Changing a nanobody against a DUF4325 domain-containing protein

Our target is a DUF4325 domain-containing protein: MEIKYKINIAKDFSPYPAGRYRTEGKTSGEVFLYDHLMAKLTAAIYENVLLEVDLTGMNGYPSSFISGSFGKFSYELGKLIGKKEASNLLLKHISFVCSDSNAKIKAFQDEINNPITKK

Our starting binder is this nanobody, numbered sequentially along its chain: QVQLVESGGGMVQPGGSLRLSCAASGFSVSGQFMSWVRRAPGKGPEWVSSIVGVADTTLYADSVKGRFTISRDNAKNTLYLQMNSLKPEDTALYYCAKFNADGRGIYMDWGQGTQVTVSS

Co-folded model of the target and the binder:
């Protein structure tokens, strides 16, 4: 599957994202979801291509940020097509890469597989 | 304005077949993320099948794999569900849905549903 879309969170958004909701700040998961992730991830799914998400250079990866972005997308899609089907579809179209930590990749993948069920 | 109108439901004996149609208006079905979802009496919604994107990638719930086929006709702007080898547990109200992910969030547009009843 071709990589057509790319995001580097540190470079394109923030090296120290924090918070879940837009009301918590400009570097929150919800801001990232609406302003960066949603368009590229939906395009990748619709075009049957990969979105590469490069986690290199992040100074932290708080659970609130991951939950409010990738988790929120997975949770909402899961309500519509089932939790397992949603995670499988998303992970089919996302390629996480990180040159400085395998733990970052796992944290993002884990949240997609089991999103926190907060509103 | 997005509208989805399902048809083709009815009563059928176990082992029978039905084809459901969903006529779409207000958007083109081509390249979209569209789904069939069903609701059995007294139960919550259960996802059945989706057709996704320009490649028409198809997805099926385990309970219907090999028996149901999702498709669309872009010229007629219509989504289909071919249901073969029907079982009593397939009895439900079947909805056509369009997936959306935009500035308003992640949500579906729904039709009104068409009833499928499988009884001996």
């Amino acid at each position: 599957m071709e990589i057509k879309y790319k995001i580097n969170i540190a470079k394109d958004f923030s090296p120290y994202p924090a918070g879940r909701y837009r009301t918590e700040g400009k570097t929150s998961g919800e801001v990232f979801l609406y302003d960066h992730l949603m368009a590229k991830l939906t395009a990748a799914i619709y075009e049957n291509v990969l979105l590469e998400v490069d986690l290199t250079g992040m100074n932290g990866y708080p659970s609130s940020f991951i939950s409010g972005s990738f988790g929120k997308f997975s949770y909402e899609l899961g309500k519509l097509i089932g939790k397992k089907e949603a995670s499988n579809l998303l992970l089919k179209h996302i390629s996480f890469v990180c040159s400085d930590s395998n733990a970052k990749i796992k944290a993002f993948q884990d949240e997609i597989n089991n999103p926190i069920t907060k509103k | 304005q997005v509208q989805l109108v399902e048809s083709g439901g009815g009563m059928v004996q176990p082992g029978g077949s039905l084809r459901l149609s969903c006529a779409a208006s207000g958007f083109s079905v081509s390249g979209q993320f569209m789904s069939w979802v069903r609701r059995a009496p007294g139960k919550g919604p259960e996802w059945v099948s989706s057709i996704v994107g320009v490649a028409d990638t198809t997805l099926y719930a385990d309970s219907v794999k090999g028996r149901f086929t999702i498709s669309r006709d872009n010229a007629k702007n219509t989504l289909y569900l071919q249901m073969n080898s029907l079982k009593p547990e397939d009895t439900a109200l079947y909805y056509c849905a369009k997936f959306n992910a935009d500035g308003r969030g992640i949500y579906m547009d729904w039709g009104q549903g068409t009833q499928v009843t499988v009884s001996s």

All structures and effects on binding here are computed predictions, untested by experiment.

We begin with F99W in the binder's CDR3 loop, where phenylalanine rests against target Y46, F73, L77 and L80 and makes a backbone hydrogen bond to Y46. The change is a predicted loss for binding. Tryptophan keeps the hydrogen bond but stops packing against Y46, so its larger ring probably fits this space less well.

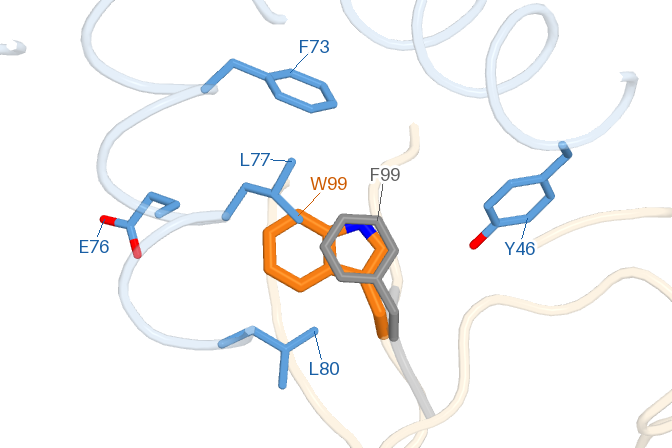
F99W beside target Y46, F73, L77 and L80, with the old side chain gray, the new one orange and target residues blue. Dashes in these pictures mark polar contacts in a single prediction; some don't hold up in repeat predictions, and the text doesn't count them.

Trial two is D102L, at a CDR3 aspartate that grazes target Y34 and M38. The variant is predicted to perform worse than the running best, still our starting design. Leucine makes the same faint contacts, so perhaps we give up a water-friendly charge without burying its greasy replacement.

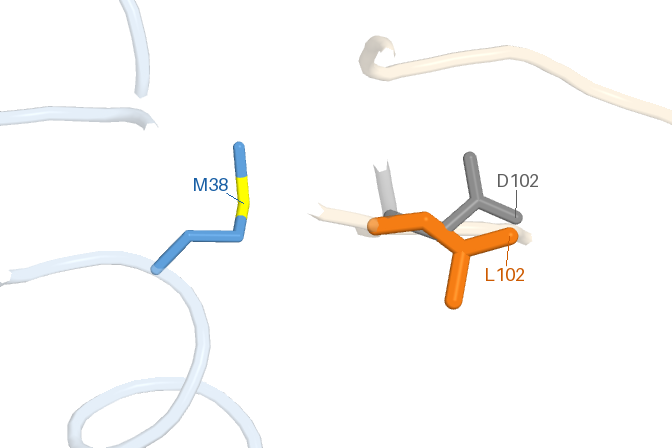
D102L beside target M38.

Next, G105V replaces a CDR3 glycine that also brushes target Y34 and M38. After this change, we expect a large loss in affinity. Valine skims only Y34, and binder F99 loses its hydrogen bond to target Y46. The loop may need a shape that glycine adopts more easily.

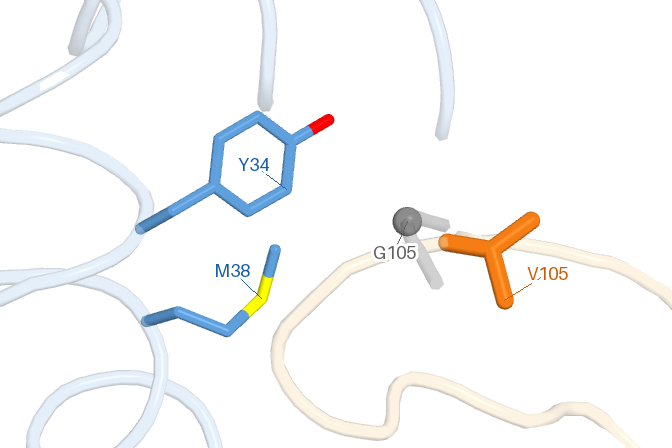
G105V beside target Y34 and M38.

With D102F, we return to the aspartate lying near target Y34 and M38. This is a large predicted loss for binding. The ring only grazes M38, although binder F33 picks up target L80. Both hydrophobic replacements seem to find too little surface to cover them.

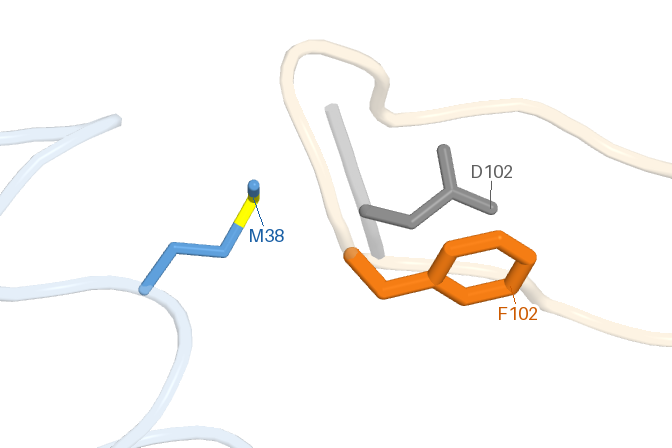
D102F beside target M38.

Now take M108D, at a CDR3 methionine that leans on target L80. The modelled variant performs far worse than the running best. It cannot be placed reliably on the target, plausibly because a short, charged side chain is a poor partner for leucine.

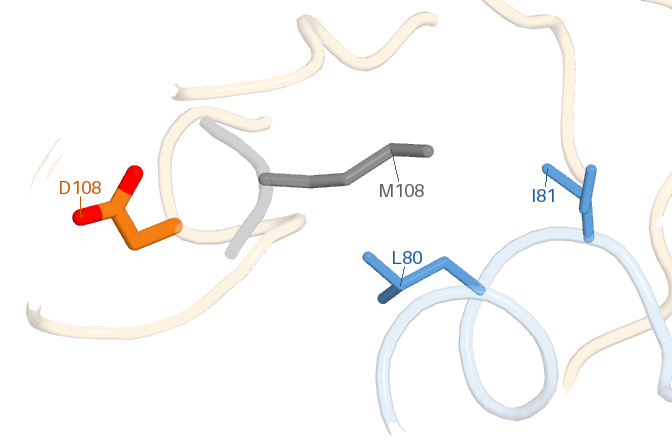
M108D overlaid on the earlier design's pose, beside target L80 and I81.

Trial six combines G31S, S50N and F99S. Binder G31 in CDR1 brushes target Y46, S50 in CDR2 brushes target I81, and F99 sits against target Y46, F73, L77 and L80. We expect affinity to fall far below the running best. No dependable binding arrangement emerges. A polar serine in that hydrophobic patch is one suspect, but we cannot separate the three changes.

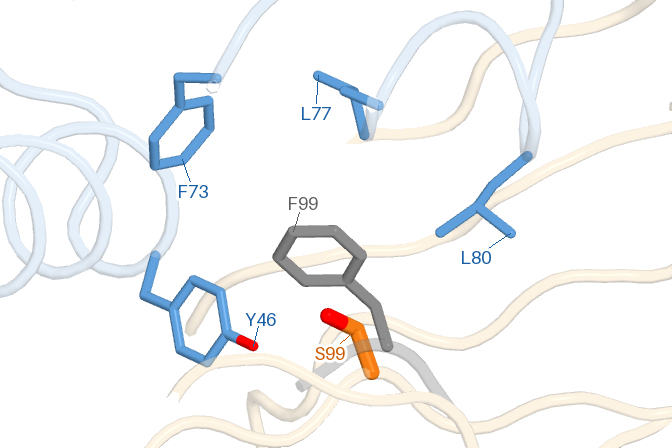
F99S overlaid on the earlier design's pose, beside target Y46, F73, L77 and L80.

Trial seven combines V29I, V54I and A101M. Binder V29 has no consistent target contact. V54, in CDR2, lies against target E47 and shares a backbone-to-backbone hydrogen bond with target Y46, while A101, in CDR3, touches target M38 and T42. Together the changes are a predicted gain for binding, and all three carry forward.

I29 and I54 behave like their predecessors, while M101 packs against target T42, Y46 and F73. Elsewhere, binder K65 gains a salt bridge to target E85, binder F99 trades target L77 for I81, and binder I106 trades target M38 for L77. Methionine's reach toward the aromatic rings is a plausible explanation, though no variant isolates it.

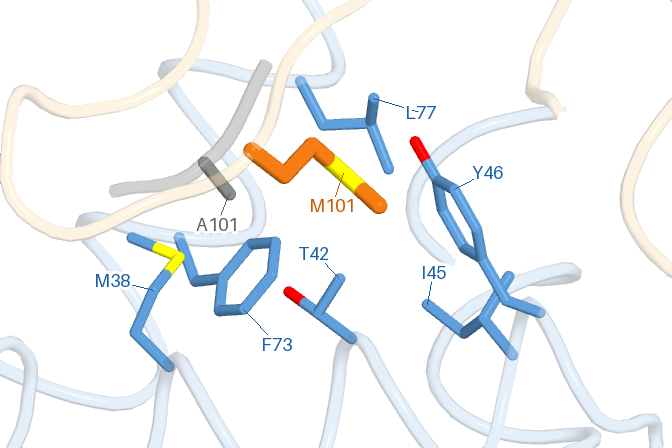
A101M beside target M38, T42, Y46 and F73.

On this new background, G31W replaces the glycine that skims target Y46. The variant is predicted to perform on par with the running best. Tryptophan only grazes target Y46 and E47. Binder V52 gains packing against Y46 while binder F99 loses its hydrogen bond there, so the effects may cancel. We keep glycine.

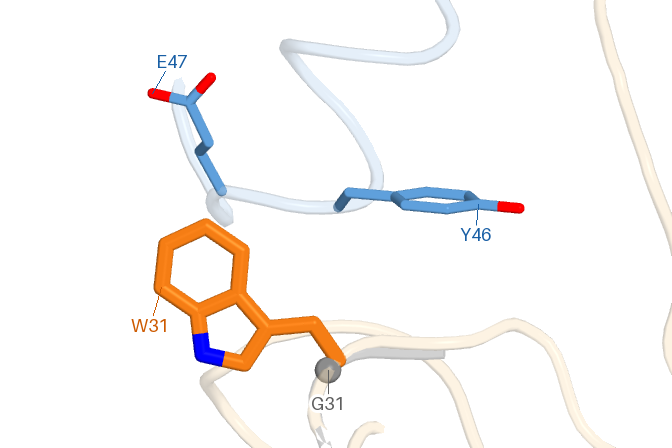
G31W beside target Y46 and E47.

I54T changes the isoleucine that rests on target E47 and bonds to the backbone of target Y46. After it, we expect a large drop in affinity. The hydrogen bond survives, but the E47 packing goes, and binder I106 loses target L80. Threonine is about the size of the original valine, which also packed there, so polarity is the likelier problem.

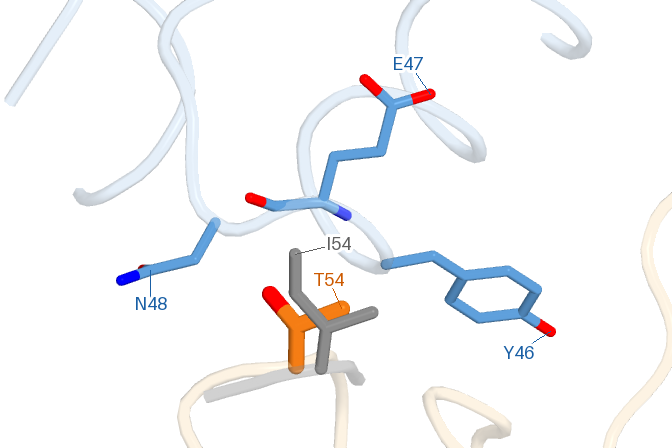
I54T beside target Y46, E47 and N48.

Trial ten brings F33S, S50T and A55V. Binder F33, in CDR1, nestles among target Y46, L77, I81 and L89; in CDR2, S50 grazes target I81 and A55 rests on target N48. The combination is a large predicted loss for binding, leaving the binder's placement uncertain. Removing such a well-surrounded ring could explain that, although the other changes may contribute.

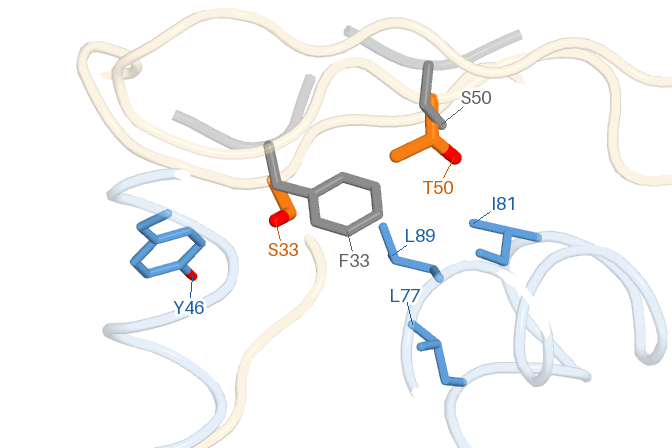
F33S and S50T beside target Y46, L77, I81 and L89.

Next come F33R, V52L and M101Y. Binder F33 occupies that same hydrophobic patch, V52 lightly touches target I45, and M101 lies against target T42, Y46 and F73. The modelled variant performs far worse than the running best and has no reliable bound structure. A buried charge at 33 or crowding at 52 or 101 could be responsible.

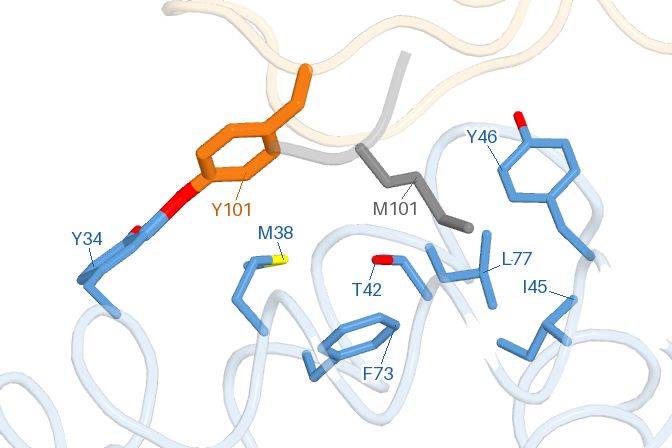
M101Y beside target M38, T42, Y46 and F73.

G105M revisits the glycine next to target Y34 and M38. After this change, predicted affinity falls steeply. Methionine only brushes Y34, and although binder V52 gains contacts, binder I106 comes away from target L77 and L80. As with valine, a side chain here seems to disturb the loop around it.

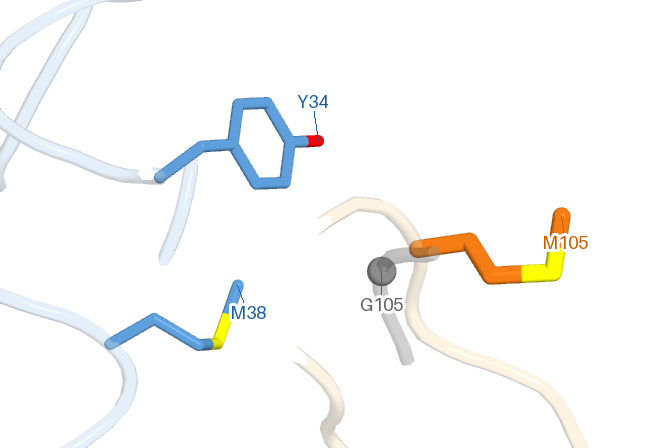
G105M beside target Y34 and M38.

S50G removes the small side chain that skims target I81. The change is predicted to be binding-neutral. Glycine makes no lasting contact, while binder V52 picks up target Y46. Serine apparently contributes little, and it stays in the running best.

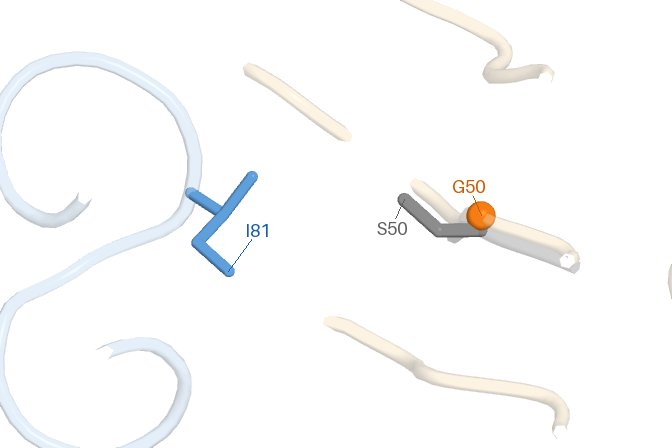
S50G beside target I81.

G31A adds a methyl group to the glycine that brushes target Y46. The variant is predicted to perform better than the running best, and we carry it forward. Alanine makes the same faint contact, so the contacts don't explain the gain. It might steady CDR1 without the bulk that tryptophan brings.

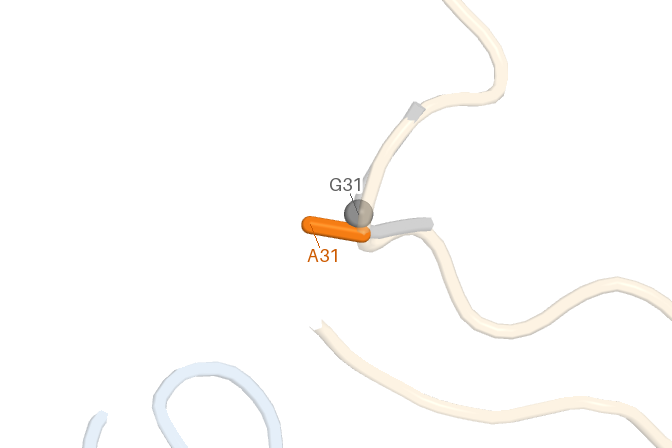
G31A, with no target residue close enough to be drawn.

Trial fifteen combines F33Y, G53K and G103S. Binder F33 packs among target Y46, L77, I81 and L89, G53 grazes target Y46, and G103 grazes target Y34 and M38. We expect a large loss in affinity. The binder finds no trustworthy placement. Burying a hydroxyl group could be costly, as could replacing either loop glycine, and we cannot tell which matters.

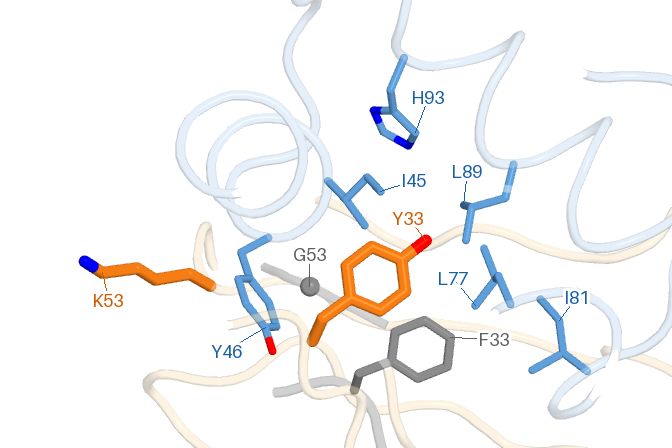
F33Y and G53K beside target I45, Y46, L77, I81, L89 and H93.

Now F33L, alone, changes the ring that meets target Y46, L77, I81 and L89. This is a large predicted loss for binding. Leucine holds only Y46, and gains elsewhere, including a salt bridge from binder D62 to target K84, do not compensate. Being hydrophobic seems insufficient here; spanning the patch probably takes phenylalanine's broad ring.

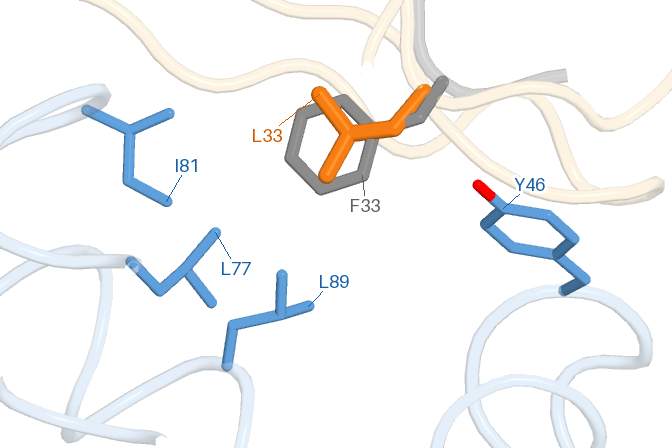
F33L beside target Y46, L77, I81 and L89.

A55S adds a hydroxyl group to the alanine resting on target N48. The variant is predicted to perform far worse than the running best. Yet serine keeps the packing and adds a hydrogen bond to N48, so the contacts offer no explanation. Perhaps that bond fails to repay the cost of shedding water.

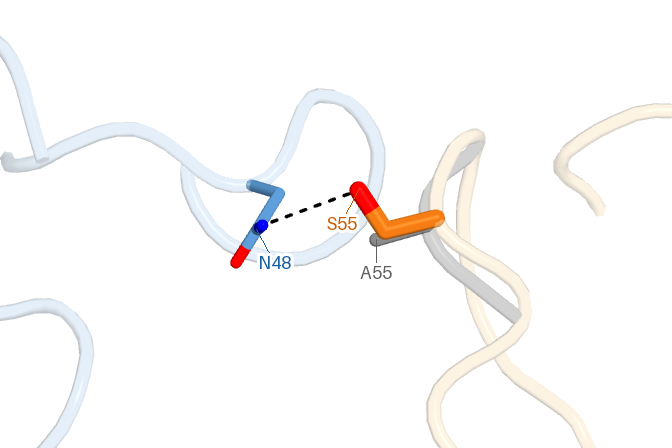
A55S beside target N48.

F99V changes the CDR3 phenylalanine, which in the running best lies against target L80 and I81. After this change, we expect a gain in affinity, and we keep it. Valine only brushes target Y46, L77 and L80, but binder M101 now reaches L77. A smaller hydrophobic residue may leave methionine room to settle, so the benefit could depend on having M101.

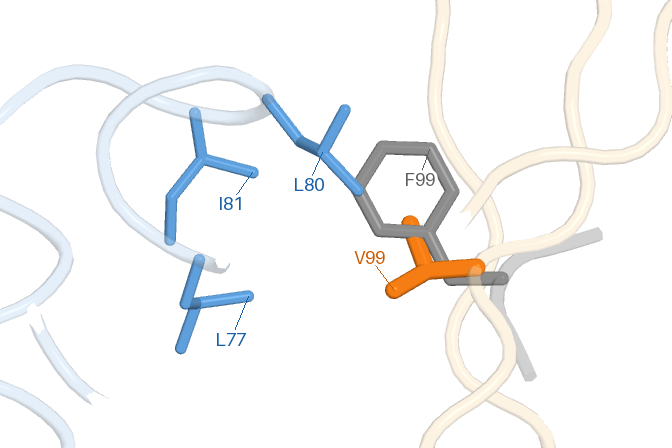
F99V beside target L77, L80 and I81.

The overall best design therefore carries V29I, G31A, V54I, F99V and A101M. It has a confidently modelled interface and is predicted to bind far better than the start. Here is its sequence: QVQLVESGGGMVQPGGSLRLSCAASGFSISAQFMSWVRRAPGKGPEWVSSIVGIADTTLYADSVKGRFTISRDNAKNTLYLQMNSLKPEDTALYYCAKVNMDGRGIYMDWGQGTQVTVSS

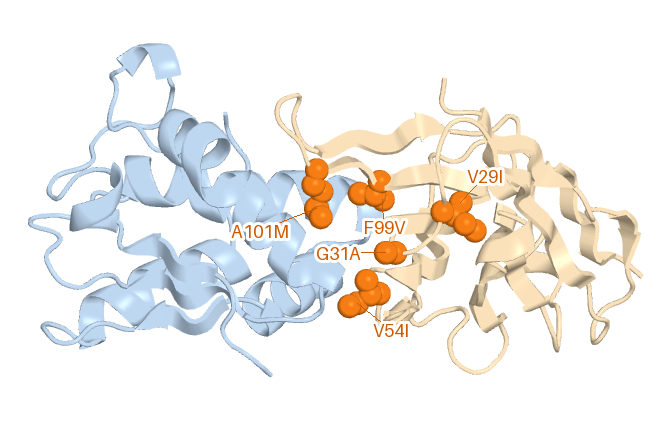
The whole final complex, with the target pale blue, the binder pale orange and side chains that differ from the start as orange spheres.

So what does this target want? The predictions favor well-fitted hydrophobic side chains across its helices. Binder F33 spans target Y46, L77, I81 and L89, and binder M108 covers target L80. They favor a compact valine at binder position 99 alongside a long, flexible methionine at 101, which reaches target T42, Y46, F73 and L77. Binder W47 and I106 extend this surface, though neither is varied here.

Around that core, the predictions favor a nonpolar binder residue at 54, packing against target E47 with its backbone bonded to target Y46. They also favor alanine at binder positions 31 and 55, aspartate at 102 and glycine at 105. They argue against shrinking 33, enlarging 99, putting aspartate at 108, adding hydroxyl groups at 54 or 55, and placing greasy side chains at 102 or 105, where the target offers them little to rest on.